# Designing a minibinder against a DUF551 domain

The binder covers a patch of β-strands on the target, largely hydrophobic and bordered by loops that carry both nonpolar and charged side chains. The target is a DUF551 domain-containing protein from the Terrabacteria group, and the binder is a helical miniprotein of 88 residues.

Target sequence: MERAIDGELLELEIANIANKLAKSDAQKALMGRVMYCVEHMPTLPPPNEPLTWNELGNMVEKPVYIVELEDGESCWVLVHTVDDIKALFVSAFDQYDCGNRELYGQTWLAYRRPPEVSP

Starting binder sequence: SKEEIEEELIALLIKLMALFNQIIKLGGGSSEAKEVIKKFTEVLKETQEFAKENEVSVEEVIRFLKAVTPPGQEEVLNIVIQIYKENQ

The binder's first helix makes most of the starting contacts, running from the target's P63 and W76 past L78 to the loop at A92 to D94. All structures and binding effects here come from a computer model, with nothing measured in the laboratory. Each swap is made on the best design so far and compared with it.

## Helix 1 over the strands

What does I10Y do in the binder's first helix? It is predicted to be deleterious. I10 rests against the target's P63 and W76, and with tyrosine the model cannot place the binder reliably. The aromatic ring may be too bulky for this spot.

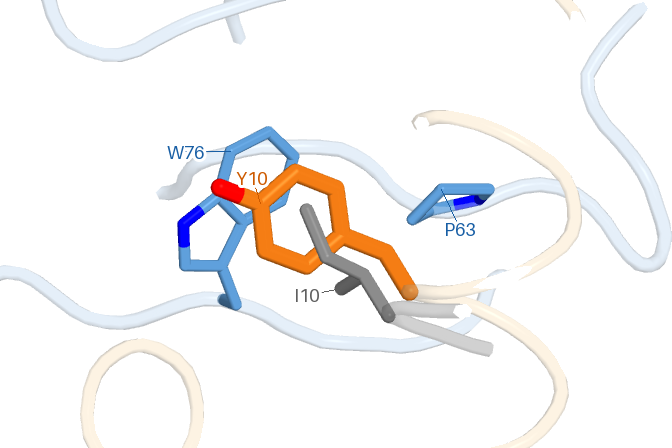
I10Y beside the target's P63 and W76, with the old side chain in gray, the new one in orange and target residues in blue. In every panel, a dashed line is a polar contact in that particular model; the text follows the consensus of the predictions, so the two can differ.

How does a smaller side chain, I10V, fare there? This design also ranks lower, and its pose is uncertain. Valine is one carbon short of isoleucine and may fill the space against the target's P63 and W76 less well, so I10 stays.

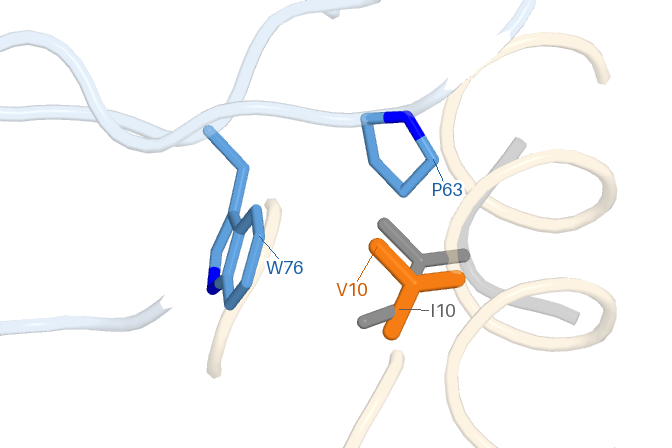
I10V with the target's P63 and W76.

One helical turn along, what follows from I14M? Predicted binding is reduced. The binder's I14 nestles among the target's W76, V77, L78, V90 and S91, whereas methionine yields no dependable arrangement. Both are hydrophobic, which suggests that isoleucine's compact, branched shape matters.

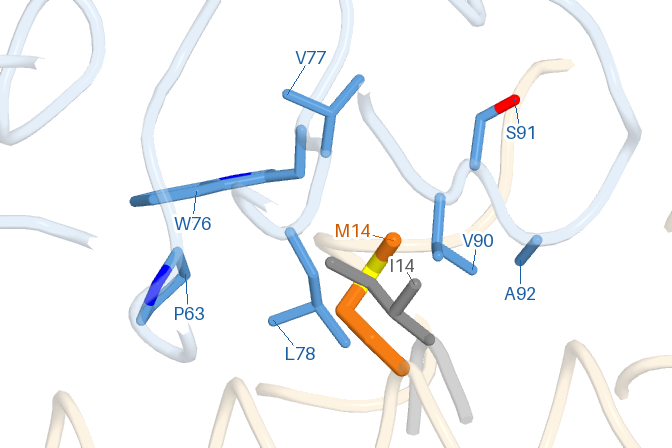
I14M amid target residues including W76, V77, L78 and V90.

## Beside the target's A92 to D94 loop

What is the effect of K25R, late in helix 1? The modelled interface improves, and the swap is carried forward. K25 forms a salt bridge with the target's D94. Arginine keeps that bridge, lies against D94 and hydrogen-bonds to its backbone, probably helped by the several donors of its guanidinium group. The binder shifts, and its I14 loses contact with the target's V90 and S91.

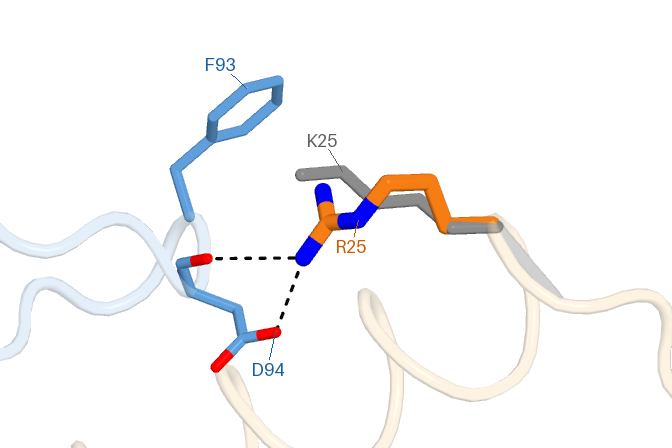
K25R near the target's F93 and D94, with the old binder superimposed on the new pose.

How does N21L, a turn earlier, compare? It brings a large predicted loss. The binder's N21 hydrogen-bonds to the backbone of the target's A92 and touches F93, while the leucine design has no trustworthy pose. Leucine's side chain cannot make that hydrogen bond, a likely reason for the loss.

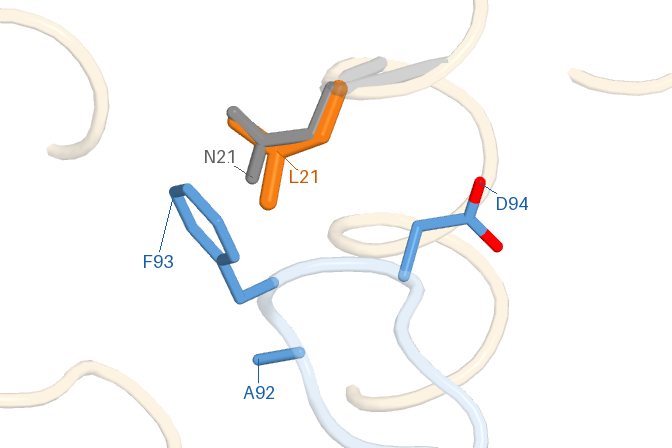
N21L overlaid on the earlier design's pose, with the target's A92, F93 and D94.

What happens with M17K in the same helix? The design ranks far lower. Lysine touches the target's A92 just as methionine does, and the binder's P70 even gains contact with A92, so the contacts do not explain the result. One possibility is the cost of partly burying a charge.

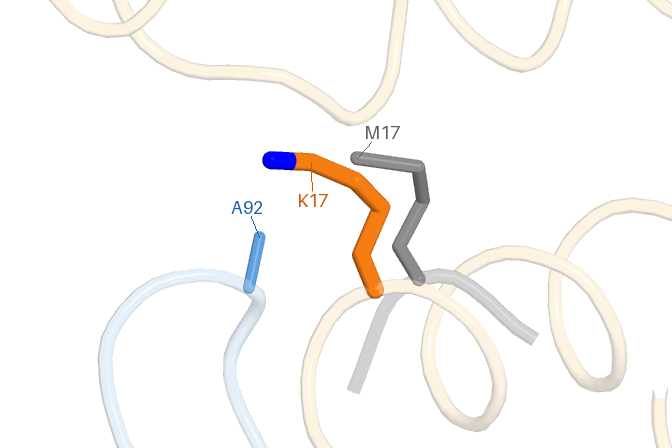
M17K next to the target's A92.

## Across the interface and its margins

Does E86Q, in the binder's helix 4, change anything? It is predicted to be neutral and is not kept. Neither glutamate nor glutamine makes lasting contact with the target, so this charge probably matters little to the interface.

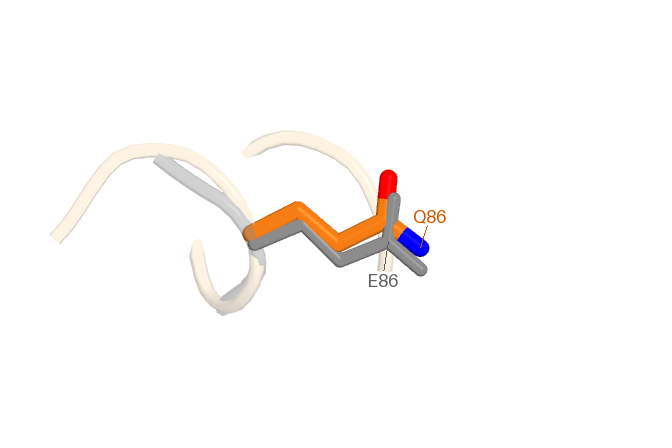
E86Q with the old binder aligned to the new pose and no target residue near enough to draw.

Back in helix 1, what does I14E do? The modelled interface deteriorates sharply. In the best design so far, I14 lies against the target's W76, V77 and L78; with glutamate, the model finds no convincing placement. A carboxylate here would presumably shed water without gaining a suitable partner.

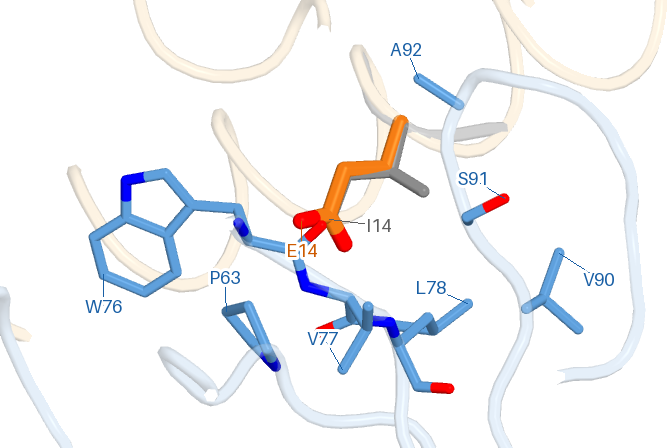
I14E placed on the earlier design's pose, among target residues including W76, V77 and L78.

Where does E7I, nearer the start of that helix, rank? It comes out about level, and E7 stays. The pose moves, but either side chain leans on the target's P63. The carbon portion of glutamate may already supply what this contact needs.

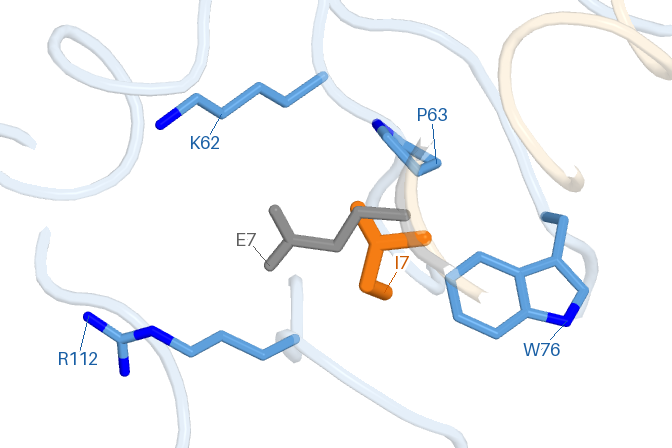
E7I with the target's K62, P63, W76 and R112.

What comes of reversing a charge with E3R? Predicted binding is essentially unchanged, so the swap is left behind. The binder's E3 forms a salt bridge with the target's R113, whereas arginine meets the target's P45 and P46 and brings a like charge close to R113. As the binder shifts, its I14 regains the target's S91 and its N21 leaves the target's F93. These gains and losses may cancel.

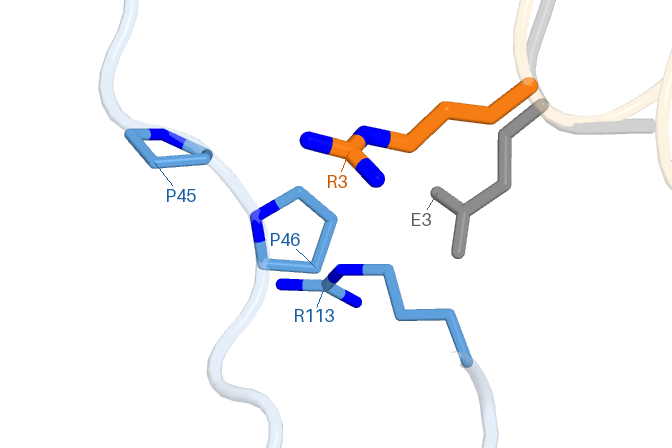
E3R beside the target's P45, P46 and R113.

How does the model respond to N21T? The design ranks higher and becomes the best design so far. Asparagine hydrogen-bonds to the target's backbone at A92; threonine bonds to the backbone at F93 instead and still packs against that residue. Elsewhere, the binder's I14, P70 and V76 gain contacts with the target's V90, Q95 and F93, respectively. Taken with the leucine result, this suggests that a compact polar side chain seats the binder well here.

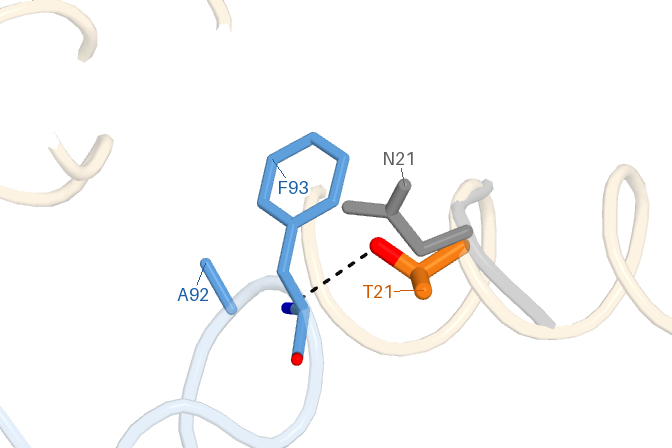
N21T with the target's A92 and F93, the old binder overlaid on the new pose.

What does an aromatic ring do early in helix 1, as E6Y? The result is a predicted loss. In the best design so far, E6 forms a salt bridge with the target's R113. Tyrosine finds no consistent partner and the pose changes, so giving up the charge pair is a plausible cause.

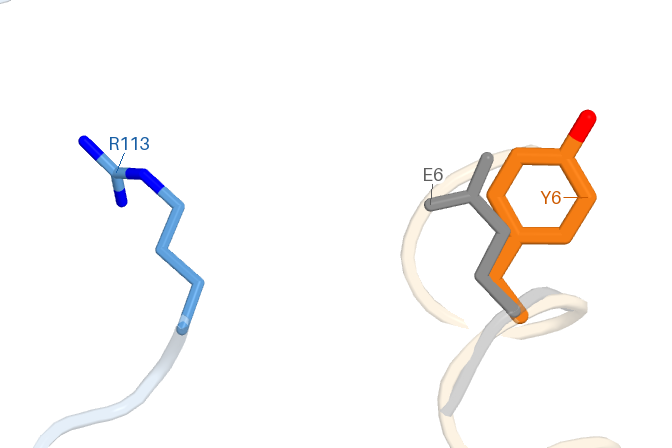
E6Y and the target's R113.

How does a positive charge fare in I14K? It is predicted to be strongly deleterious. I14 at this stage touches the target's W76, V77, L78, V90 and S91, and the lysine design cannot be positioned with confidence. Both charges cost more than methionine, as expected if this site needs a nonpolar occupant.

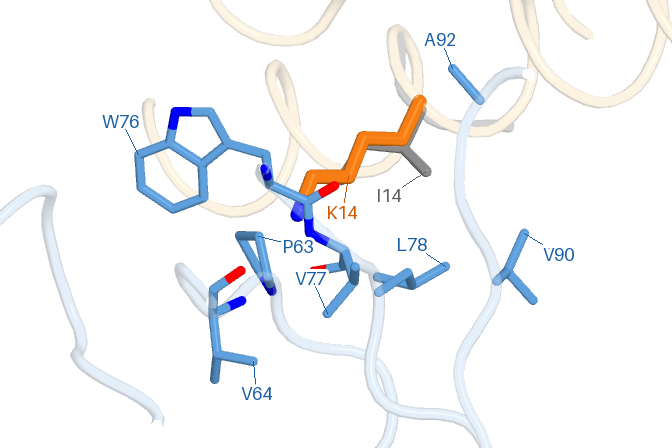
I14K superimposed on the earlier design's pose, with target residues including W76, V77, L78 and V90.

What about E75L in the binder's helix 4? The ranking stays about the same, and E75 is retained. Neither side chain holds a contact with the target, so the added hydrophobic surface apparently has nothing to cover.

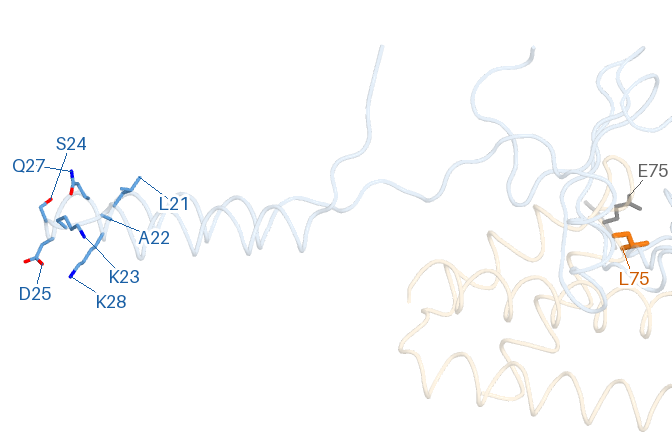
E75L with the target's L21 to D25, Q27 and K28.

## The N-terminal turns of helix 1

What is the outcome of E3Y? It gives a large predicted gain and is carried forward. In the design it replaces, E3 no longer has a stable target partner, while tyrosine settles against the target's P45 and P46. Aromatic rings often pack well on proline rings, which may explain the gain. Arginine reaches the same prolines in the earlier design without benefit, perhaps because it sacrifices a salt bridge and repels the target's R113.

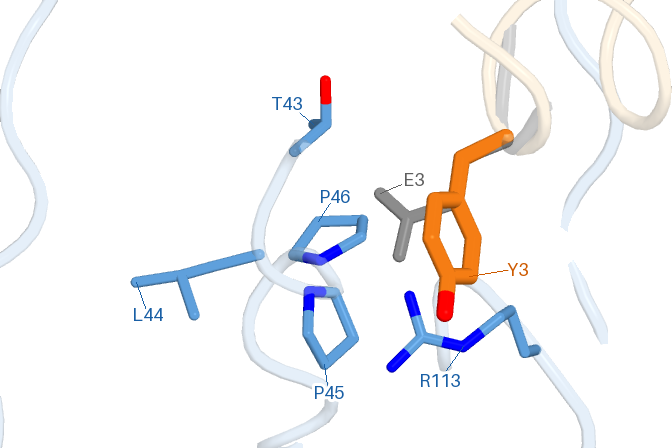
E3Y near the target's T43 to P46 and R113, with the old binder fitted to the new pose.

How does the isomeric swap I10L compare? It is predicted to be neutral, so I10 remains. Leucine preserves the contacts with the target's P63 and W76. Since valine and tyrosine both rank lower, size seems to matter more here than where the side chain branches.

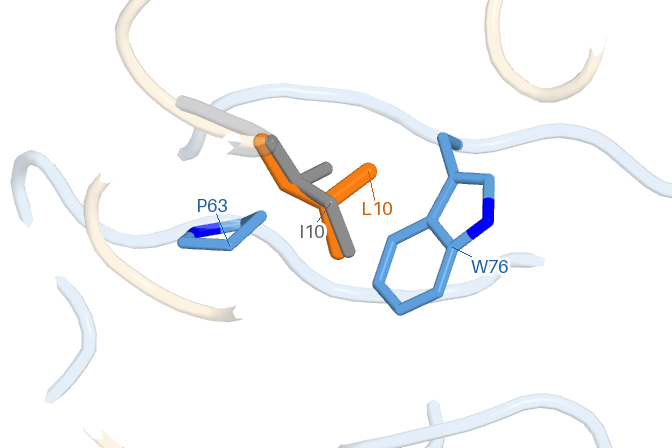
I10L against the target's P63 and W76.

## The whole interface

The best design overall is E3Y/N21T/K25R. It ranks far higher than the starting binder, and its interface is modelled with confidence.

Final binder sequence: SKYEIEEELIALLIKLMALFTQIIRLGGGSSEAKEVIKKFTEVLKETQEFAKENEVSVEEVIRFLKAVTPPGQEEVLNIVIQIYKENQ

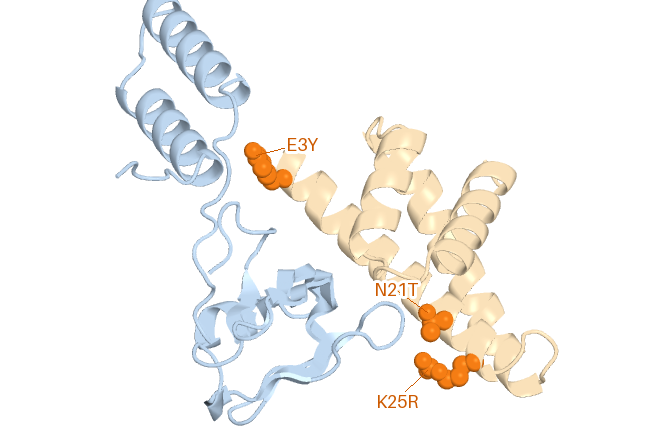
The final complex, with the target in pale blue, the binder in pale orange and the side chains that differ from the start as orange spheres.

The predictions favor a binder helix with a nonpolar middle. That means isoleucine or leucine at position 10 against the target's P63 and W76, isoleucine at 14 on the target's W76, V77, L78 and V90, and methionine over lysine at 17 beside the target's A92 and F93. The binder's V68 also touches the target's W76, and its P70, Q73 and V76 gather around the target's F93, though these positions are untested.

Toward the ends of the helix, the predictions favor specific partners: tyrosine at binder position 3 for the target's P45 and P46, threonine at 21 for a hydrogen bond to the target's F93 backbone, and arginine at 25 for the target's D94. Glutamate is preferred to tyrosine at 6, although its salt bridge is not among the final design's contacts.

The binder changes to avoid, according to the model, are above all either charge at 14, lysine at 17 and leucine at 21. Methionine at 14 and valine or tyrosine at 10 carry smaller predicted costs, while the swaps tried at 7, 75 and 86 make little difference.